# Editing a nanobody against small nuclear ribonucleoprotein E

The surface this nanobody covers on small nuclear ribonucleoprotein E lies where a helix meets a set of strands. Hydrophobic side chains fill its middle, with polar and charged ones around the rim. Every structure and outcome described here is computed, so all statements about binding are predictions rather than measurements.

Target sequence: MSSKQTKQTNLPPINLIFKFLQQSSVVTIWLYEQTQSRIQGKIRGFDEFMNIVIDDAVELSNGKKSELGRILLKGDNITLISSLDV

Starting nanobody: QVQLVESVGGLVQPGDSLRLSCAASGPTSSIYAVAWFRQVPGKEREFVSHIFRSGGTFYADSVEGRFTISRDSAKRTVYLQMNTLAPEDTAAYYCAATLRRRFLTLEPEAFDSWGQGTLVTVSS

The two are predicted to dock like this:
């Protein structure tokens, strides 16, 4: 459990993405209509429309792990981004 | 070529405020974003703050809440208001701009134009 919750009230969603970038966090990203898979990697960059470049990306699906390298995720396809360092 | 010129920095006391400006000239309509970096001798340039042309702003954790980046488009100038300065803020401050690029990154190599740098010294 993170020891630093709720301190960033009113933080716009894009600023949270920036914090993940700045901290070099490994993020988990869930995509629209893909309930059994997720993407993990480090954010390399992003734009004003929340399109995100992920480096060292892997796809985790049904117990399988696929290496994707560097990918661009379109903001419209993203439903959840998390960084739980535990 | 886009040219950036920082204002003169200065020597201040802990707790003081200082405002830096970054005046742009040339084909400034090509600027997508402006950032401030700082560098202590012997260390790599460190990201400080960033503003997109659209107005979105971002800050390094070490300065958030104390520094404010803003833009006056009529004057083609970006400002960095630095409040509550501390000795660890002592550095050469640089403004930089991205041209034709749409992604924010923290790497200095991603920036196309740089100012000459200006020294800010906060006495200890």
């Amino acid at each position: 459990m993170s020891s630093k919750q709720t301190k960033q009230t009113n933080l716009p969603p894009i600023n949270l993405i920036f914090k993940f970038l700045q901290q070099s966090s490994v993020v988990t990203i869930w995509l629209y209509e893909q309930t059994q898979s997720r993407i993990q990697g480090k954010i390399r960059g992003f734009d004003e429309f929340m399109n995100i470049v992920i480096d060292d990306a892997v796809e985790l699906s049904n117990g399988k792990k696929s290496e994707l390298g560097r990918i661009l995720l379109k903001g419209d396809n993203i439903t959840l981004i998390s960084s739980l360092d535990v | 070529q886009v040219q950036l010129v920082e204002s003169v920095g200065g020597l201040v006391q802990p707790g003081d405020s200082l405002r830096l400006s970054c005046a742009a000239s040339g084909p400034t309509s090509s600027i997508y974003a402006v950032a401030w970096f700082r560098q202590v001798p012997g260390k790599e340039r460190e990201f400080v703050s960033h503003i997109f042309r659209s107005g979105g702003t971002f800050y390094a954790d070490s300065v958030e809440g104390r520094f404010t980046i803003s833009r006056d488009s009529a004057k083609r100038t970006v400002y960095l208001q630095m409040n509550t300065l501390a000795p660890e803020d002592t550095a050469a401050y640089y403004c930089a701009a991205t041209l034709r690029r749409r992604f924010l990154t923290l790497e200095p190599e991603a920036f196309d134009s740089w100012g000459q740098g200006t020294l800010v010294t906060v006495s200890s």

Residues are numbered sequentially along each chain, without an antibody numbering scheme. Every edit is made in the binder and compared with the working design, which begins as the starting nanobody.

## Round 1: Leu106→Val

Leu106→Val is expected to give a weaker binder. In CDR3, Leu106 rests against Phe18, Leu21 and Gln22 of the target helix. With valine, the complex cannot be modelled reliably, perhaps because the shorter side chain falls short of that surface. Leucine stays.

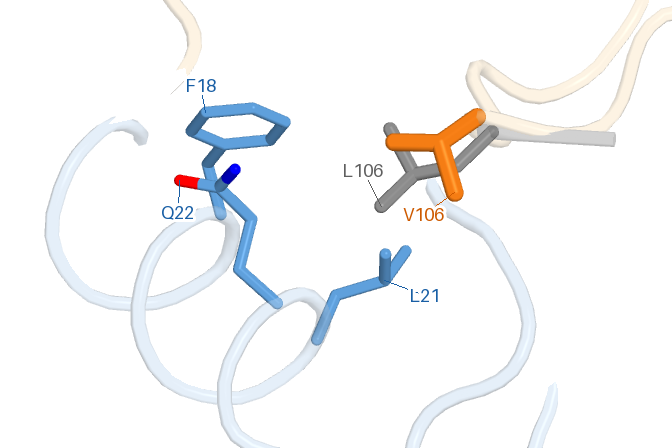
Leu106→Val beside target Phe18, Leu21 and Gln22, with the old side chain gray, the new one orange and target residues blue. The close-ups each come from a single predicted structure, whose polar contacts are dashed; the text goes by what most predictions agree on, which may be fewer bonds.

## Round 2: Phe52→Pro

With Phe52→Pro, the prediction is a weaker binder. This CDR2 phenylalanine lies against target Glu48, and the proline variant has no dependable placement. Proline removes the aromatic ring and constrains the backbone, either of which could matter. The edit is dropped.

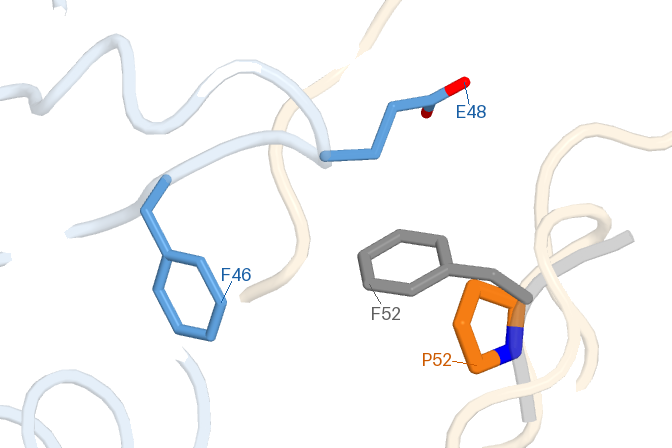
Phe52→Pro with target Phe46 and Glu48.

## Round 3: Phe52→Tyr

The Phe52→Tyr variant is expected to be a weaker binder. Tyrosine preserves the contact with target Glu48 and adds a hydrogen bond to the backbone of target Phe46, so the contacts do not explain the decline. Burying a hydroxyl may cost more than the new bond repays. Phenylalanine remains.

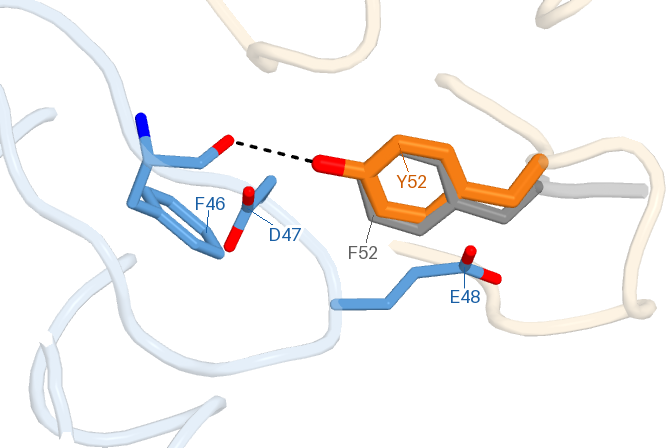
Phe52→Tyr near target Phe46, Asp47 and Glu48.

## Round 4: Phe52→Tyr and Gly56→Arg

Together, Phe52→Tyr and Gly56→Arg are expected to make a weaker binder. Beforehand, Phe52 meets target Glu48 and Gly56 has no consistent partner; afterwards, the binding arrangement is uncertain. Tyrosine is already unfavorable alone, so this says little about arginine. Neither edit is kept.

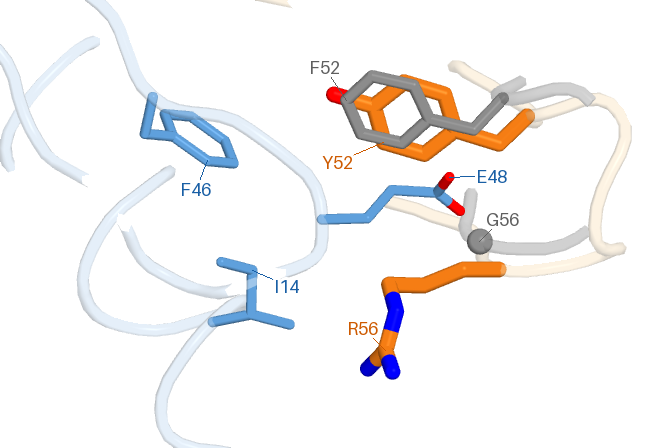
Phe52→Tyr and Gly56→Arg with target Ile14, Phe46 and Glu48.

## Round 5: Ser54→Leu

Ser54→Leu leaves predicted binding about the same. Ser54 in CDR2 hydrogen-bonds to target Glu48. Leucine bonds to that residue through its backbone and leans against both Glu48 and neighboring Phe49, apparently an even trade. The working design keeps serine.

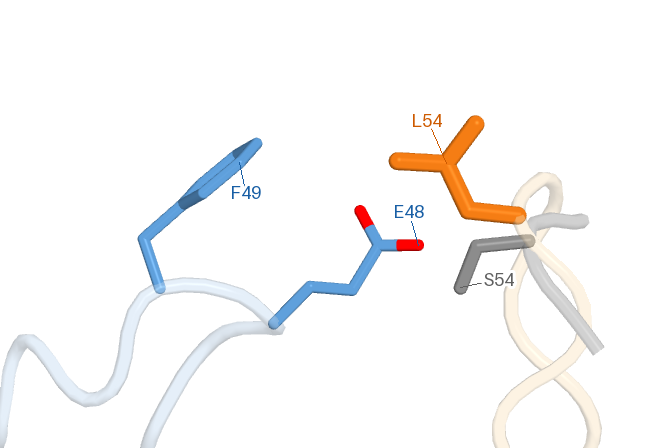
Ser54→Leu beside target Glu48 and Phe49.

## Round 6: Phe52→Tyr and Phe103→Ile

Pairing Phe52→Tyr with Phe103→Ile is expected to yield a weaker binder. Phe52 adjoins target Glu48, while Phe103 in CDR3 spreads across target Gly45, Phe46, Asp47, Asn51, Val53 and Leu72. The variant cannot be placed with confidence. Isoleucine may cover this patch less well than a flat ring, but the accompanying tyrosine clouds that inference. Both edits are discarded.

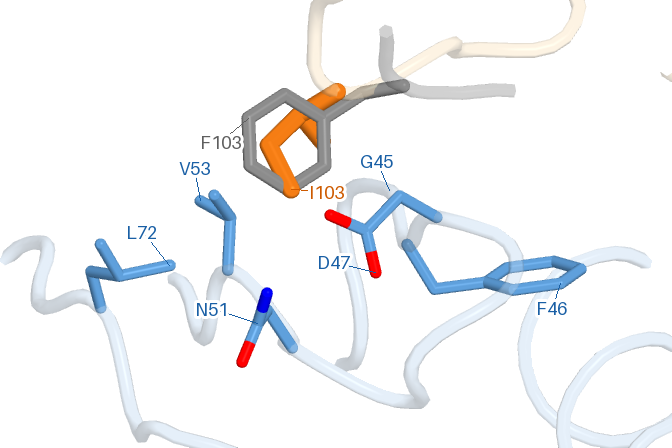
Phe103→Ile among target Gly45, Phe46, Asp47, Asn51, Val53 and Leu72.

## Round 7: Phe58→Asn

A much weaker binder is expected from Phe58→Asn. The CDR2 ring of Phe58 nestles against target Ile14, Asn15, Phe18 and Phe46, spanning helix and strand. With asparagine, no reliable complex emerges. A small polar amide is probably a poor substitute on such a hydrophobic patch, and Phe58 stays.

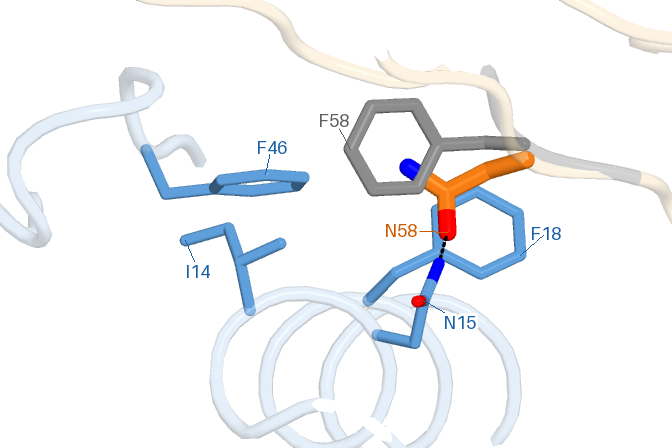
Phe58→Asn with target Ile14, Asn15, Phe18 and Phe46.

## Round 8: Tyr59→Phe and Leu104→His

The design carrying Tyr59→Phe and Leu104→His is expected to be a far weaker binder. Tyr59 in CDR2 only grazes target Phe18, Lys19 and Gln22. Leu104 in CDR3 sits against target Phe18 and Phe46 and shares a backbone-to-backbone hydrogen bond with the latter. The variant's position is unresolved. Replacing that leucine with polar histidine is the likelier cause, though the edits are not separated. Neither carries forward.

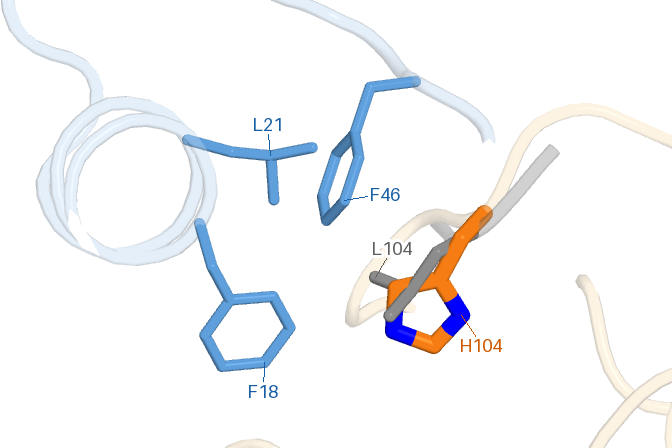
Leu104→His near target Phe18, Leu21 and Phe46.

## Round 9: Gly56→Arg and Leu106→Phe

Gly56→Arg with Leu106→Phe is expected to produce a stronger binder. Where glycine has no lasting contact, Arg56 reaches target Ile14 and forms a salt bridge with Glu48. Phe106 meets the same target residues as leucine, Phe18, Leu21 and Gln22, and may cover them more fully, which would fit the valine result.

Elsewhere, binder Glu107 gains a salt bridge with target Arg70, while binder Asp61 and Glu64 lose theirs with target Lys19. The gain cannot be assigned to either edit alone, and both join the working design.

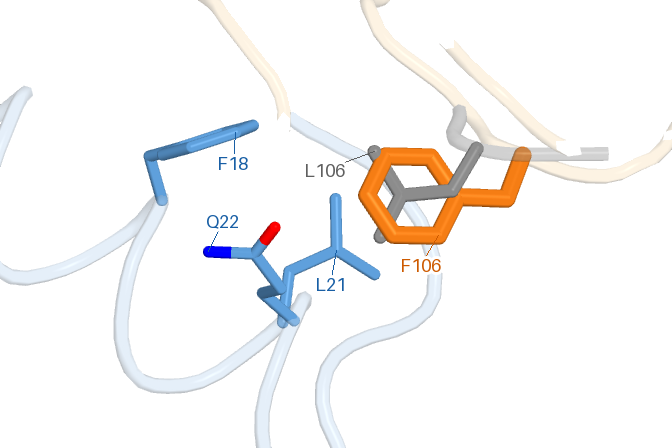
Leu106→Phe beside target Phe18, Leu21 and Gln22.

## Round 10: Ala33→Ser

After Ala33→Ser, expected binding is essentially unchanged. Neither side chain at this CDR1 position makes steady contact with the target, so the added hydroxyl seems to have little to offer. Alanine is retained.

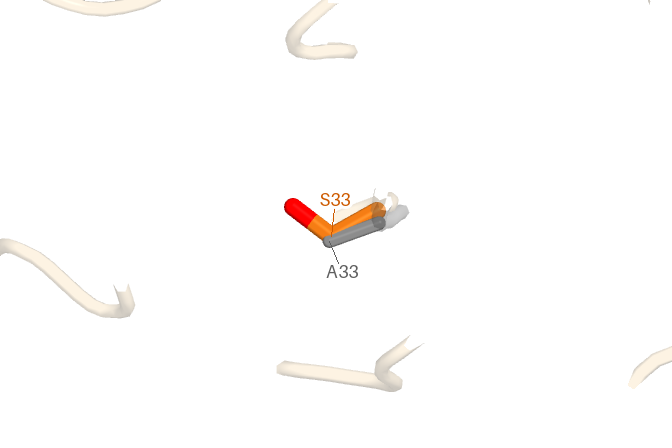
Ala33→Ser, with no target residue close enough to draw.

## Round 11: Leu104→Ile

Leu104→Ile is expected to make a much weaker binder. Leucine contacts target Phe18 and Phe46 and bonds to the Phe46 backbone, whereas the isoleucine variant has no trustworthy placement. The two side chains are similar in size and hydrophobicity, which points to shape: branching next to the backbone may disturb the fit or the hydrogen bond. Leucine stays.

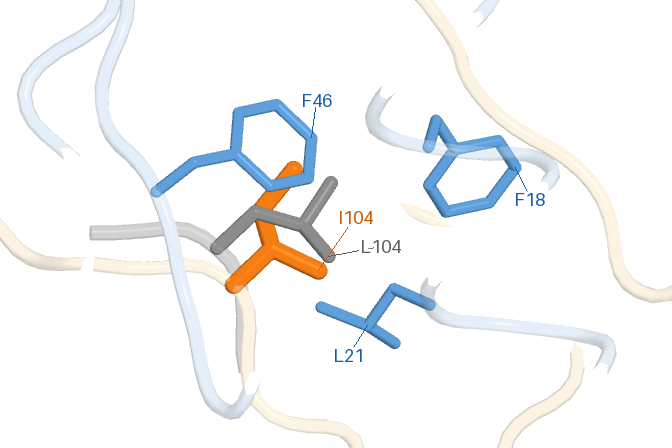
Leu104→Ile with target Phe18, Leu21 and Phe46.

## Round 12: Glu107→Phe

For Glu107→Phe, the expectation is a far weaker binder. Glu107 in CDR3 pairs with target Arg70, and with phenylalanine the complex becomes uncertain. An uncharged ring cannot form that salt bridge, a plausible reason for the loss. The edit is set aside.

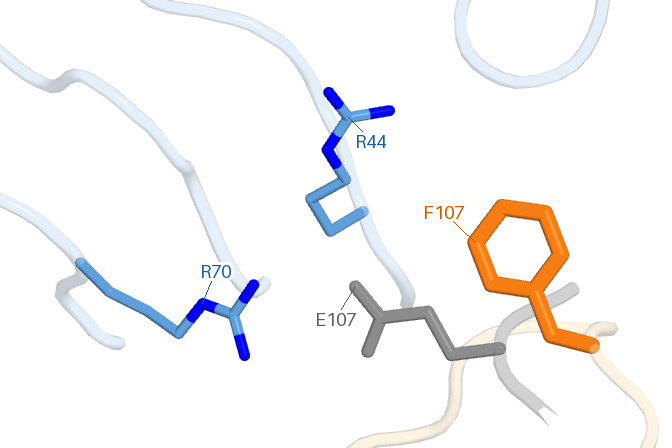
Glu107→Phe near target Arg44 and Arg70.

## Round 13: Tyr32→Ser

The Tyr32→Ser design is expected to be a stronger binder. Neither residue at this CDR1 position touches the target consistently, so any effect is probably indirect. Binder Phe52 now also meets target Asp47, and binder Glu107 lies against target Arg44 while approaching the like-charged Asp55. Removing the bulky ring may let neighboring loops settle differently. Ser32 enters the working design.

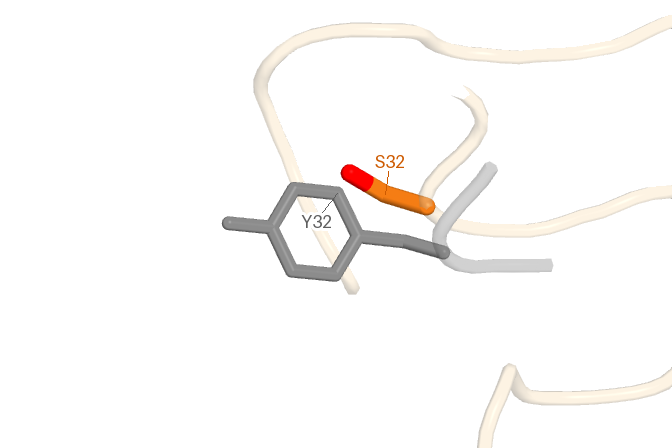
Tyr32→Ser, with no target residue near enough to show.

## Round 14: Thr57→Pro

Thr57→Pro is expected to give neither a stronger nor a weaker binder. This CDR2 position has no steady target partner before or after, and the loop appears to tolerate proline. Threonine remains.

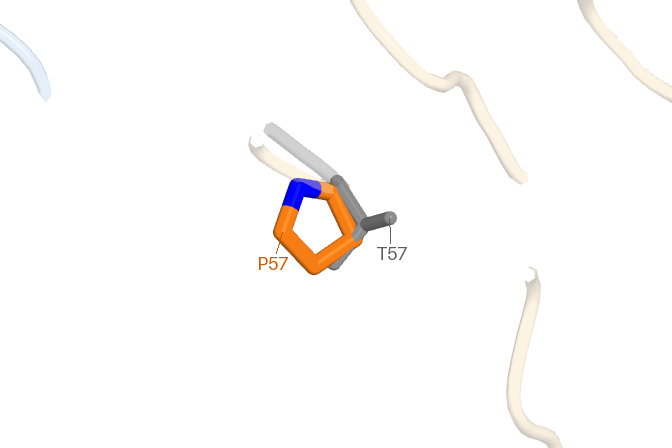
Thr57→Pro, with no target residue within drawing range.

## Round 15: Ser54→Lys and Phe103→Tyr

Combining Ser54→Lys and Phe103→Tyr is expected to give a much weaker binder. Lys54 touches target Glu48 but loses serine's hydrogen bond and forms no salt bridge. Tyr103 keeps target Phe46, Asp47 and Val53 but loses Gly45 and Leu72. Binder Asp61 also regains its salt bridge with target Lys19 and loses its backbone hydrogen bond to Gln22. The added hydroxyl may displace the ring at 103, though either edit could be responsible. Both are dropped.

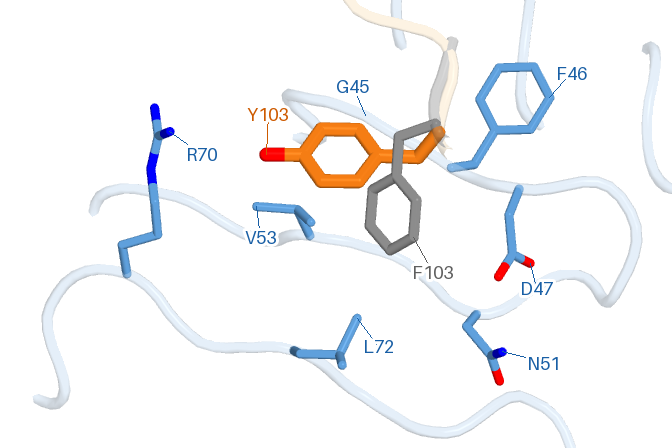
Phe103→Tyr amid target residues including Gly45, Phe46, Asp47, Val53 and Leu72.

## Round 16: Arg102→Asp

A stronger binder is expected with Arg102→Asp. In CDR3, Arg102 only brushes target Phe46 and Asp47, while aspartate sits near the like-charged target Glu48. That would ordinarily be unfavorable, so these contacts do not explain the gain. The edit is kept.

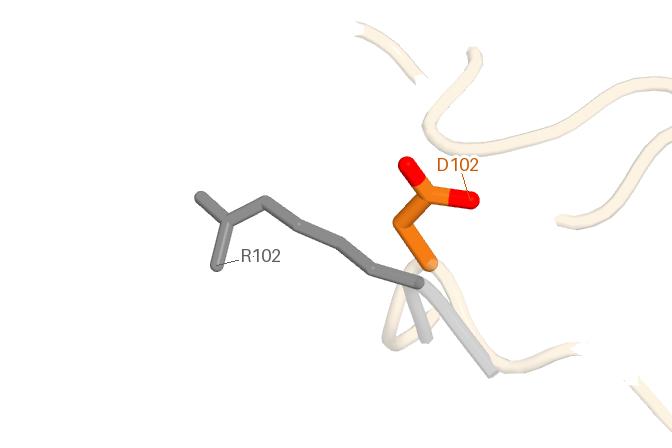
Arg102→Asp, with no target residue close enough to appear.

## The final design

The best design overall carries Tyr32→Ser, Gly56→Arg, Arg102→Asp and Leu106→Phe. It is expected to be a far stronger binder than the starting nanobody, and its interface is modelled with confidence.

Final nanobody: QVQLVESVGGLVQPGDSLRLSCAASGPTSSISAVAWFRQVPGKEREFVSHIFRSGRTFYADSVEGRFTISRDSAKRTVYLQMNTLAPEDTAAYYCAATLRRDFLTFEPEAFDSWGQGTLVTVSS

In this model, binder Arg101 forms a salt bridge with target Asp47 despite lying near the like-charged Lys74, and binder Thr105 hydrogen-bonds to the backbone of target Arg44. Arg56 still touches target Ile14, but its salt bridge with Glu48 no longer appears.

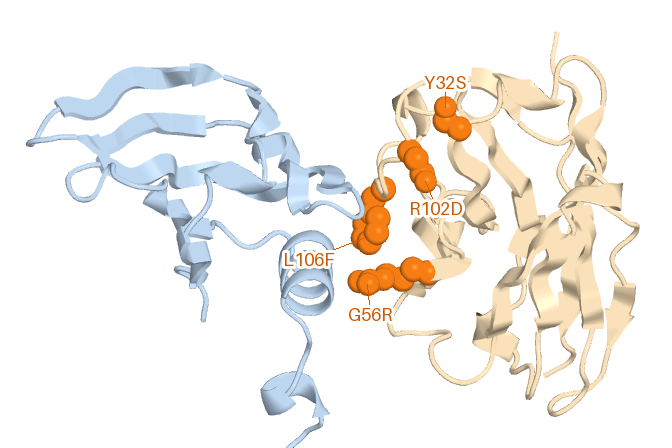
The final complex, with the target pale blue, the binder pale orange and side chains that differ from the start as orange spheres.

## What this target wants from a binder

The predictions favor well-fitted hydrophobic side chains around target Phe18 and Phe46. On the binder, that means phenylalanine at 58 and leucine at 104, with its backbone bond to Phe46 intact. Phenylalanine at 103 covers the strands, and a large hydrophobic residue at 106 covers the helix alongside framework Phe47. The evidence for Phe103, Phe106 and Arg56 comes only from paired edits.

At the rim, the models favor phenylalanine at 52, beside target Asp47 and Glu48, and glutamate at 107, opposite target Arg70. Ser32 and Asp102 improve predicted binding for reasons that seem indirect, while Ser33, Leu54 and Pro57 make little difference.

The predictions argue against tyrosine or proline at 52, asparagine at 58, isoleucine at 104, valine at 106 and phenylalanine at 107. Even a conservative swap, or one that adds a hydrogen bond, can weaken predicted binding on this surface.